# Side-chain changes in an antibody Fv against a SnoaL-like protein

The target is a SnoaL-like domain-containing protein from Rhodobacterales.

Target sequence: MTDSLHILFEAWGDPSPEARAEKTDAAIGSEFYYSDPNTPAPITTRDAYLEYIAQFSAMMPGAAAKVVAVSEHHGHARATVDFEKDGQRMVRGQYFADLKDGKVVRLIGFTGMGEPD

Starting Fv, with VH and VL each numbered sequentially: VH: QVQLQQSGPRLVRPSQTLSLTCAISGDAVKKAPVGWSWIRQSPSRGLEWLGRTFWFFHFANDYAVSVKSRITVNPDTSRNQFTLQLNSVTPEDTALYYCARGQASVVRGPLIFLDYWGQGTLVTVSS VL: QSALTQPASVSGSPGQSITISCTGTSSDVVISDDVNWYQQHPDKAPKVLLYEVSLRYSGVSSRFSGSKSGNTASLTISGLQAEDQADYHCSSQIGNELFVFGGGTKLTVL

Structure prediction before any mutation:
Amino acid sequence: MTDSLHILFEAWGDPSPEARAEKTDAAIGSEFYYSDPNTPAPITTRDAYLEYIAQFSAMMPGAAAKVVAVSEHHGHARATVDFEKDGQRMVRGQYFADLKDGKVVRLIGFTGMGEPD
Amino acid sequence: QVQLQQSGPRLVRPSQTLSLTCAISGDAVKKAPVGWSWIRQSPSRGLEWLGRTFWFFHFANDYAVSVKSRITVNPDTSRNQFTLQLNSVTPEDTALYYCARGQASVVRGPLIFLDYWGQGTLVTVSS
Amino acid sequence: QSALTQPASVSGSPGQSITISCTGTSSDVVISDDVNWYQQHPDKAPKVLLYEVSLRYSGVSSRFSGSKSGNTASLTISGLQAEDQADYHCSSQIGNELFVFGGGTKLTVL
């Protein structure tokens, strides 16, 4: 279950377009919805999502996304993700996911540490 | 249509700070996945990329090694602009300064090209 | 003194093809697949022609093409026209530098 979320975020920052596509296809379902505060609109296709994460890799060479915590129940997950470069966290996000048959079908992210300020 | 309009002083004395502003219309300084760069051009050194600011979840910077100790590029979201500050200038900093938008190429990896440029500002550093 | 070497000038007659090279200056100055080409007319800002070695920017004529072999990238202009007379600059990522420009090439159309 959580394996798909880890694989999905491992694609972020991979310099190989082929590797990003392979990891994404291993992680997402046939339907896929993605949104975060940085997207101009929700992303509803595989190819648009791949373009979006390719832009992350292009803008920040050597950056990566790491899943640092996951909790899940009944096909829902909350993941804390650190976006890092040179061993330094640049930003932390909180992602909410729906999974179907072990694949991510919906992923909605927010920036922040995940606690009230 | 994206347009970049530059402003700032054209004469700066040695040891002072060179400051330029680039105002953006038709786009936003707080926008991914684009970056906002400063470039200069002189007869002796040609085109030199100096640095950028960019937004992807937060504002970050990249600076050319040759000026990294003296340069700051700052975004200003409220005015939709970005600035160059280059400290401790010498006559070798005399150049035609451009701002430009950098767009990420996504075909072969982390590649950036400069697709919209400002009009240029000739800055002379002399006593 | 750029890490990328371009010829200082090239010339050609209308209708001909010309090629401008862009080469890393040593075996340690290796150009990446992030090779861009910019055209600059007198008193104007540069305009991007090609990026990622061979991809044409929107609105750029198919007369402009690009290639890379080893540590050399090339811009080819076919069907040369008077308005192609300009300076041409390559750029590449070199090591940890995101943008390194070549010294520029002045194209004269005879």
């Amino acid at each position: 279950m959580t394996d798909s979320l880890h694989i999905l975020f491992e694609a972020w920052g991979d310099p190989s377009p082929e590797a990003r596509a392979e990891k994404t296809d291993a992680a997402i379902g046939s339907e896929f919805y993605y949104s975060d505060p940085n997207t101009p609109a929700p992303i509803t296709t595989r190819d648009a999502y791949l373009e979006y994460i390719a832009q992350f890799s292009a803008m920040m060479p050597g950056a990566a996304a790491k899943v640092v915590a996951v909790s899940e129940h009944h096909g829902h997950a909350r993941a804390t993700v650190d976006f890092e470069k040179d061993g330094q966290r640049m930003v932390r996000g909180q992602y909410f996911a729906d999974l179907k048959d072990g694949k991510v079908v919906r992923l909605i992210g927010f920036t922040g540490m995940g606690e009230p300020d | 249509q994206v347009q970049l309009q530059q402003s700032g002083p054209r004469l700066v004395r040695p040891s002072q700070t060179l400051s330029l502003t680039c105002a953006i219309s038709g786009d936003a300084v707080k926008k991914a996945p684009v970056g906002w760069s400063w470039i200069r051009q002189s007869p002796s050194r040609g085109l030199e990329w100096l640095g950028r600011t960019f937004w992807f979840f937060h504002f970050a910077n990249d600076y050319a090694v040759s000026v990294k100790s003296r340069i700051t590029v700052n975004p200003d979201t409220s005015r939709n602009q970005f600035t160059l500050q280059l400290n401790s200038v010498t006559p070798e900093d005399t150049a035609l300064y451009y701002c430009a938008r950098g767009q990420a190429s996504v075909v072969r990896g982390p590649l950036i090209f400069l697709d919209y440029w400002g009009q240029g500002t000739l800055v002379t550093v002399s006593s | 003194q750029s890490a990328l070497t371009q010829p200082a000038s090239v010339s050609g007659s209308p209708g001909q093809s010309i090629t401008i090279s862009c080469t890393g200056t040593s075996s340690d100055v290796v150009i990446s697949d992030d090779v861009n080409w910019y055209q600059q007319h007198p008193d104007k800002a540069p305009k991007v022609l090609l990026y990622e070695v061979s991809l044409r920017y929107s609105g750029v004529s198919s007369r402009f093409s690009g290639s890379k072999s080893g540590n050399t990238a090339s811009l080819t202009i076919s069907g040369l026209q008077a308005e192609d007379q300009a300076d041409y600059h390559c750029s590449s990522q070199i090591g940890n530098e995101l943008f390194v420009f070549g010294g520029g090439t002045k194209l004269t159309v005879l």

All structures and shifts in binding described here are computed predictions, untested by experiment.

## 1. VH Phe56→Asp

VH Phe56→Asp ranks far worse than the starting design, which remains the current lead. The phenylalanine lies against target Tyr52, Gln55, Phe56, Met59 and Met60. The aspartate candidate cannot be placed reliably, so its contacts are unknown, but a charge probably suits this largely hydrophobic patch poorly.

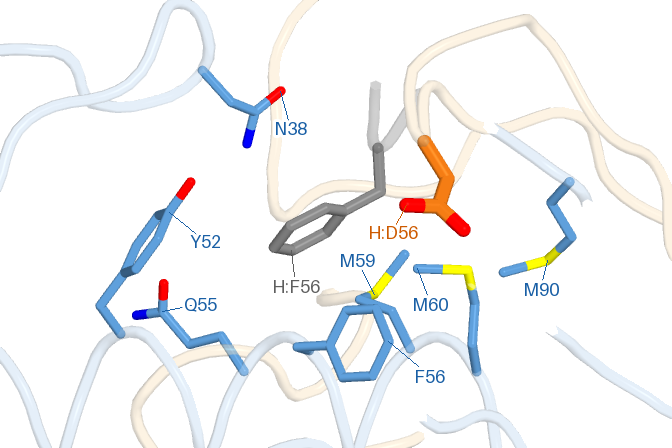
VH Phe56→Asp overlaid on the earlier pose, with the old side chain gray, the new one orange, and target residues including Tyr52, Phe56 and Met60 blue. The close-ups each come from a single predicted structure, whose polar contacts are dashed; the discussion ignores those that don't recur across predictions.

## 2. VH Phe57→Tyr

VH Phe57→Tyr is computed to be unfavorable and is dropped. The original residue contacts target Trp12, Asp36, Phe83, Val91 and Thr111, and its backbone hydrogen-bonds to target Asn38. The added hydroxyl may be hard to accommodate, although the new pose is too uncertain to tell.

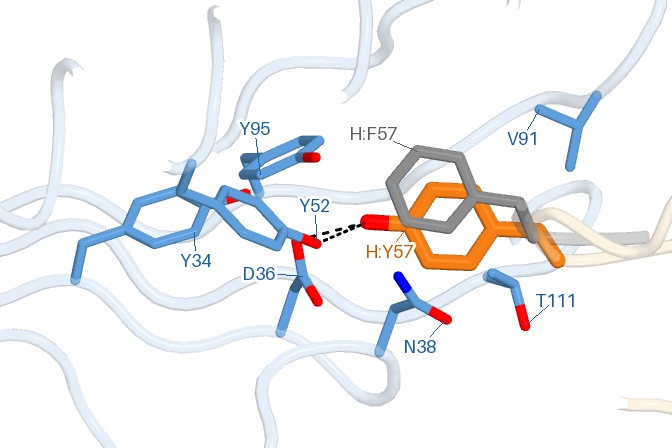
VH Phe57→Tyr among target residues including Asp36, Asn38, Val91 and Thr111.

## 3. VH His58→Glu

With VH His58→Glu, the candidate ranks better and becomes the current lead. Histidine rests on target Met90, whereas glutamate only grazes it. Elsewhere, VL Leu98 reaches target Pro61 and VH Phe56 leaves target Met59. These mixed shifts do not clearly explain the gain.

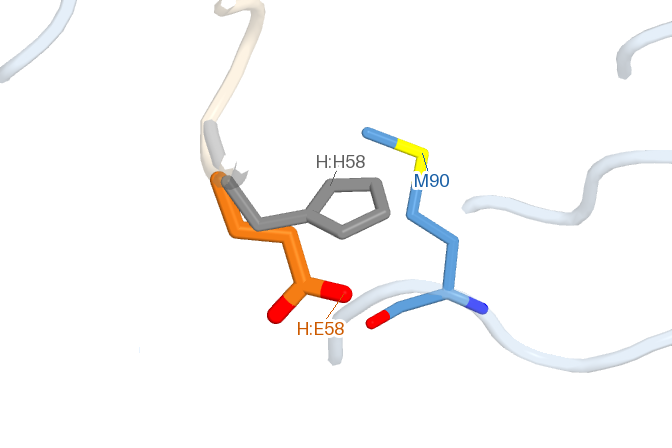
VH His58→Glu beside target Met90.

## 4. VH Ala32→Phe

VH Ala32→Phe makes the design far more likely to bind, by the model, and is carried forward. In CDR-H1, alanine merely brushes target Asn38, while phenylalanine fits against Asn38, Tyr52, Gln55 and Met59. The ring plausibly fills space that a methyl group leaves empty.

Nearby rings also trade partners. VH Phe56 leaves target Tyr52 and takes over target Trp12 and Phe83 from VH Phe57, which gains target Pro37.

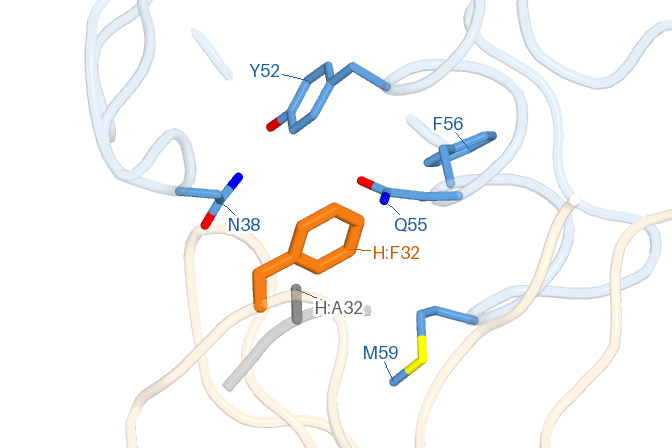
VH Ala32→Phe with target Asn38, Tyr52, Gln55, Phe56 and Met59.

## 5. VH Glu58→Phe

VH Glu58→Phe ranks far worse, so glutamate stays. In the current lead it contacts target Val91, and phenylalanine adds target Met60 and Met90. However, VH Phe57 loses its backbone hydrogen bond to target Asn38, and VH Pro33 loses target Met59. The bulky ring may gain its contacts at the expense of the surrounding fit.

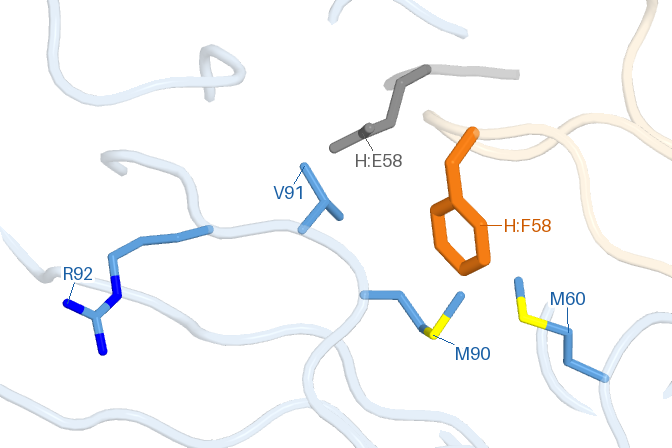
VH Glu58→Phe near target Met60, Met90, Val91 and Arg92.

## 6. VH Phe56→Thr

The model finds VH Phe56→Thr strongly unfavorable, and the current lead stands. Threonine keeps target Met60 and makes a backbone hydrogen bond to target Asn38, but gives up target Trp12, Phe56 and Phe83. Although VH Phe57 picks up Trp12 and Phe83, it loses its own backbone bond to Asn38. Together with the aspartate result, this suggests that VH position 56 needs a large hydrophobic side chain.

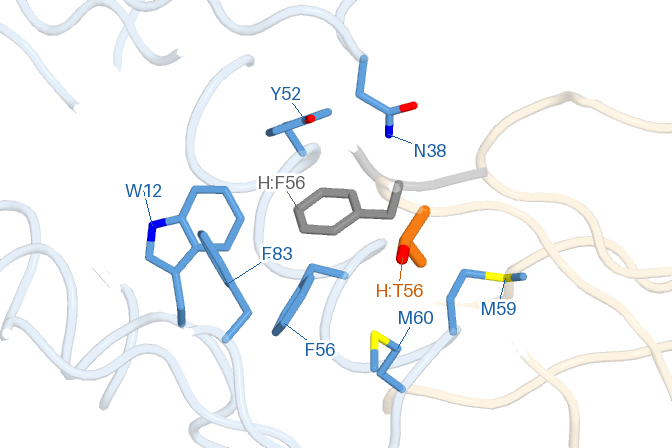
VH Phe56→Thr amid target residues including Trp12, Asn38, Phe56, Met60 and Phe83.

## 7. VH Phe32→Ser

A candidate carrying VH Phe32→Ser is far less likely to bind, by the model, and is set aside. Serine hydrogen-bonds to target Asn38 but loses the packing against Tyr52, Gln55 and Met59. VH Phe56 shifts back from target Trp12 and Phe83 to Tyr52. Like alanine, serine seems too small here, even with the added bond.

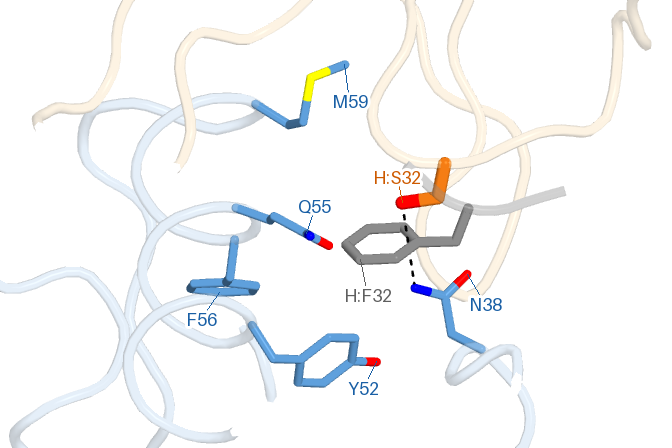
VH Phe32→Ser with target Asn38, Tyr52, Gln55, Phe56 and Met59.

## 8. VH Phe54→Ile

VH Phe54→Ile ranks worse and is not kept. Both side chains contact target Met59 and Met60, but with isoleucine, VH Pro33 leaves Met59, and target Asn38 loses its contact with VH Phe56 and its bond to the VH Phe57 backbone. A flat ring may support these neighbors better than a branched chain does.

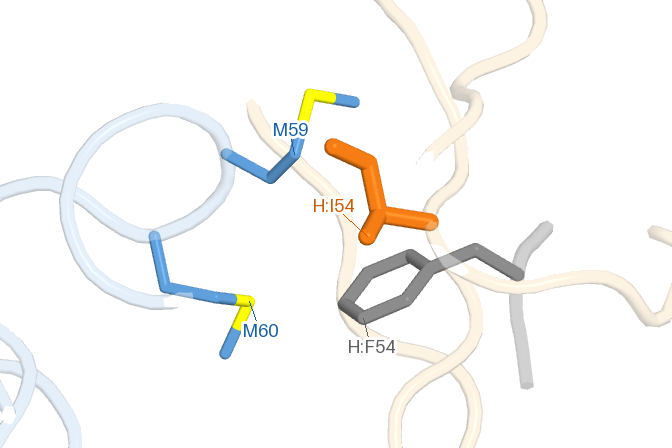
VH Phe54→Ile next to target Met59 and Met60.

## 9. VH Phe57→His

VH Phe57→His is computed to be unfavorable, leaving the current lead in place. Histidine retains the backbone hydrogen bond to target Asn38, adds a side-chain bond to it and reaches target Phe83. It loses target Pro37, Gly93 and Phe110, so the smaller, more polar ring probably fills this site less well.

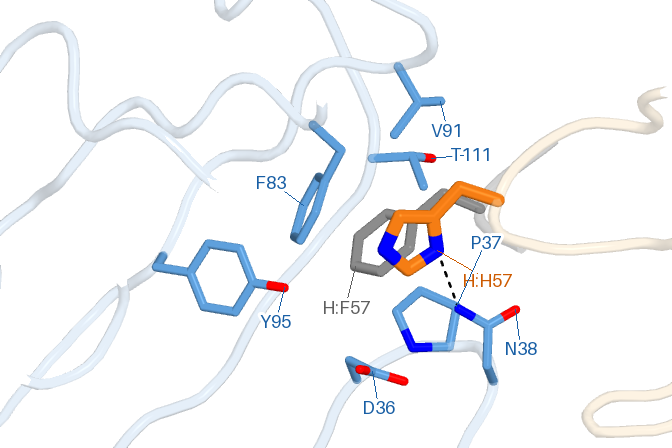
VH Phe57→His among target residues including Pro37, Asn38, Phe83 and Val91.

## 10. VH Leu111→Ser

VH Leu111→Ser ranks better and joins the current lead. This CDR-H3 position makes only glancing contact with target Ala58 before and after, so the contacts do not explain the result.

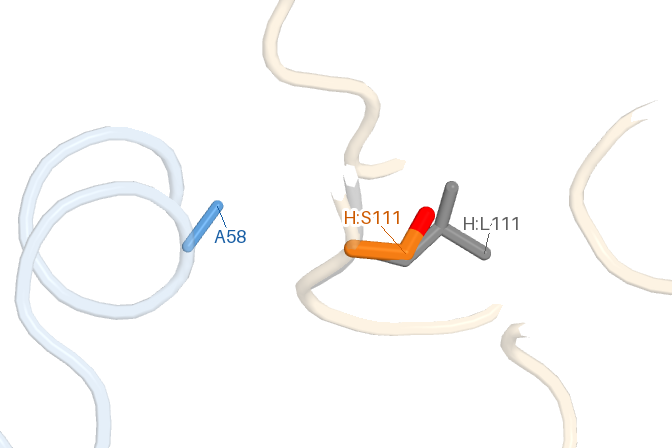
VH Leu111→Ser beside target Ala58.

## 11. VH Ala104→Met

By the model, VH Ala104→Met makes binding less likely, and alanine is retained. Alanine sits against target Met59, and methionine extends to Gln55 and Ala58 on the same helix. Meanwhile, VH Pro33 loses target Met59, and VH Phe57 loses target Gly93 and Phe110. The longer chain may crowd an already snug fit.

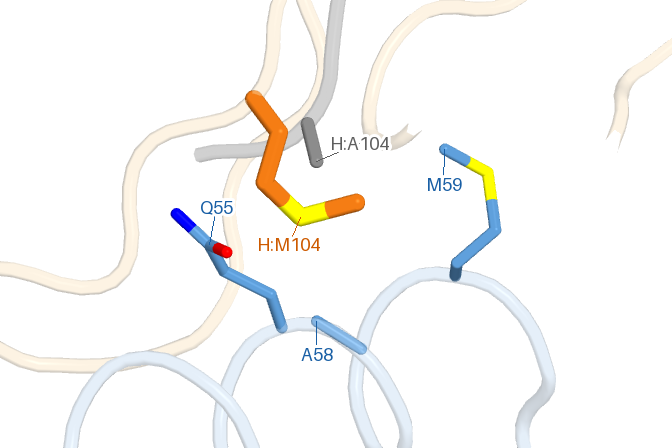
VH Ala104→Met alongside target Gln55, Ala58 and Met59.

## 12. VH Pro33→Gln

The VH Pro33→Gln candidate ranks far worse and is discarded. Proline touches target Gln55 and Met59, while glutamine keeps only Gln55, and VH Ile112 also parts from Met59. Proline's compact ring probably both covers the methionine and holds CDR-H1 in shape.

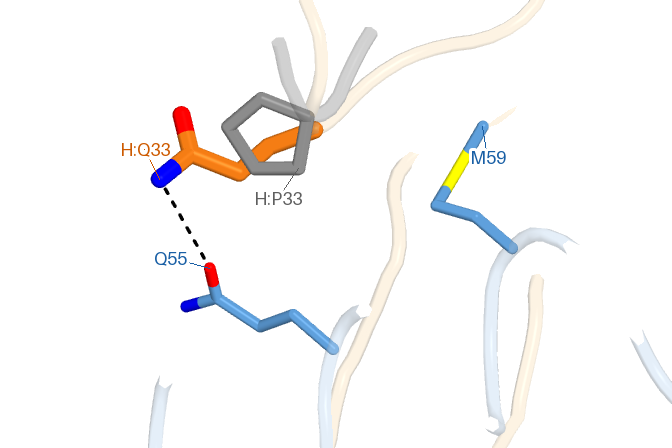
VH Pro33→Gln with target Gln55 and Met59.

## 13. VH Ala60→Gln

VH Ala60→Gln is computed to be favorable and enters the current lead. Alanine has no consistent target contact, and glutamine just skims target Met90 and Val91. The benefit may be indirect, since VH Phe57 gains packing against target Phe83 and a backbone hydrogen bond to target Thr111.

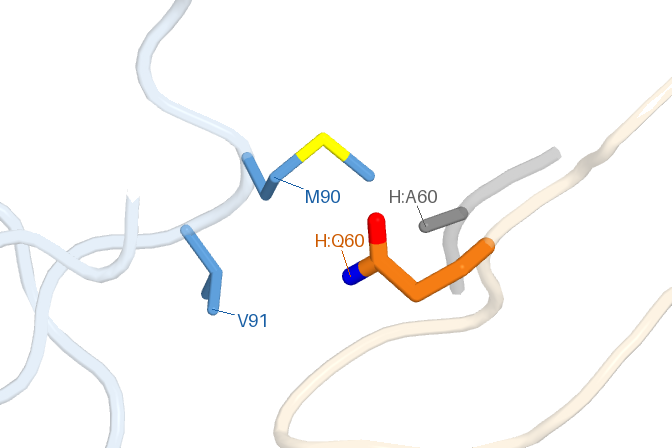
VH Ala60→Gln near target Met90 and Val91.

## 14. VH Phe57→Thr

With VH Phe57→Thr, the design ranks worse, so phenylalanine stays. Threonine hydrogen-bonds to target Asn38 through backbone and side chain and still touches target Val91 and Thr111. Gone are the contacts with target Asp36, Pro37, Phe83, Tyr95 and Phe110, and the backbone bond to Thr111. Alongside tyrosine and histidine, this points to a preference for a nonpolar ring.

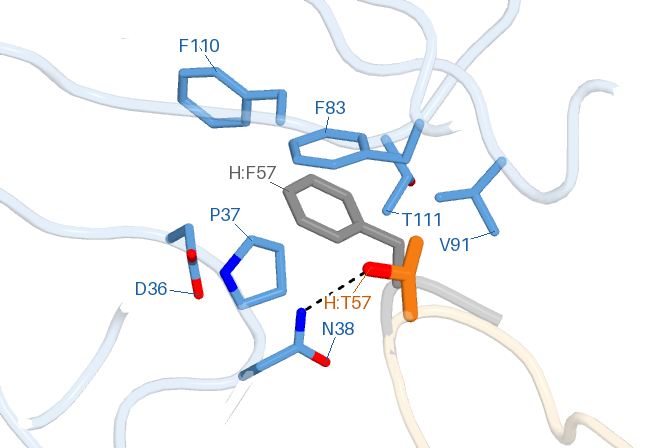
VH Phe57→Thr among target residues including Asn38, Phe83, Phe110 and Thr111.

## 15. VH Arg52→Met

VH Arg52→Met ranks about level with the current lead and is not adopted. Arginine hydrogen-bonds to the backbone of target Met59, whereas methionine packs against that residue. VH Ala104 loses target Met59 and VH Ile112 loses target Ala58, so the new packing may roughly offset what is given up.

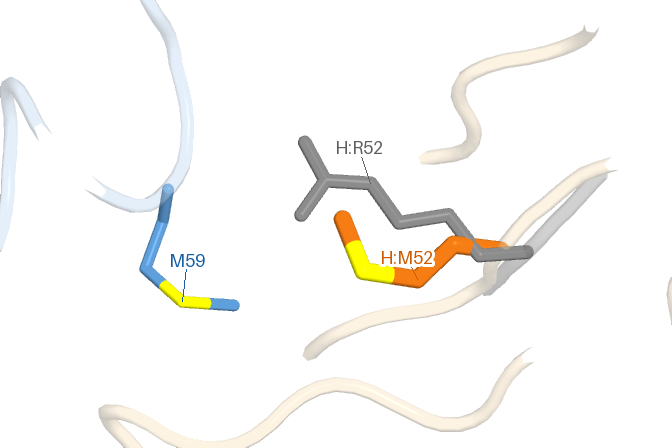
VH Arg52→Met beside target Met59.

## What this target wants from a binder

The best design overall carries VH Ala32→Phe/His58→Glu/Ala60→Gln/Leu111→Ser. It ranks far better than the start, and its interface is predicted with confidence.

Final sequence: VH: QVQLQQSGPRLVRPSQTLSLTCAISGDAVKKFPVGWSWIRQSPSRGLEWLGRTFWFFEFQNDYAVSVKSRITVNPDTSRNQFTLQLNSVTPEDTALYYCARGQASVVRGPSIFLDYWGQGTLVTVSS VL: QSALTQPASVSGSPGQSITISCTGTSSDVVISDDVNWYQQHPDKAPKVLLYEVSLRYSGVSSRFSGSKSGNTASLTISGLQAEDQADYHCSSQIGNELFVFGGGTKLTVL

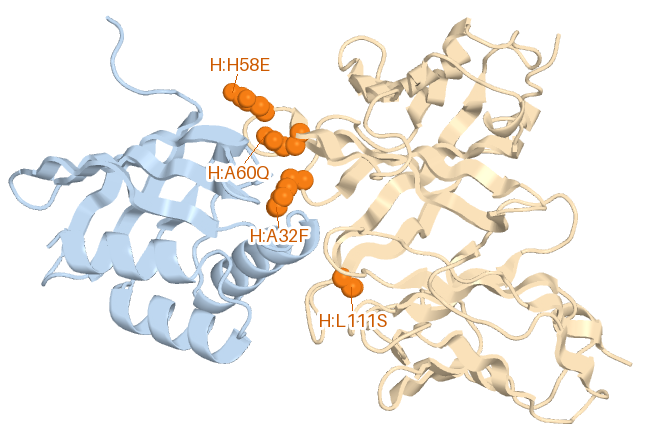
The final complex, with the target pale blue, the binder pale orange and side chains that differ from the start as orange spheres.

The predictions favor an aromatic core built from CDR-H1 and CDR-H2. VH Phe32 lies against the target helix bearing Tyr52, Gln55 and Met59, and VH Phe54 covers target Met59 and Met60. VH Phe56 reaches target Trp12, Phe56 and Phe83. VH Phe57 sits between the target's Asp36–Asn38 loop and its strands, with backbone hydrogen bonds to target Asn38 and Thr111.

Around this core, the model prefers compact VH Pro33 and Ala104 against target Met59, and polar VH Glu58, Gln60 and Ser111 at the margins. VH position 52 accepts arginine or methionine. The predictions argue against smaller or more polar replacements for the core rings, even those that add a hydrogen bond, and against hydrophobic bulk at VH positions 58 and 104, where extra contacts come with losses elsewhere.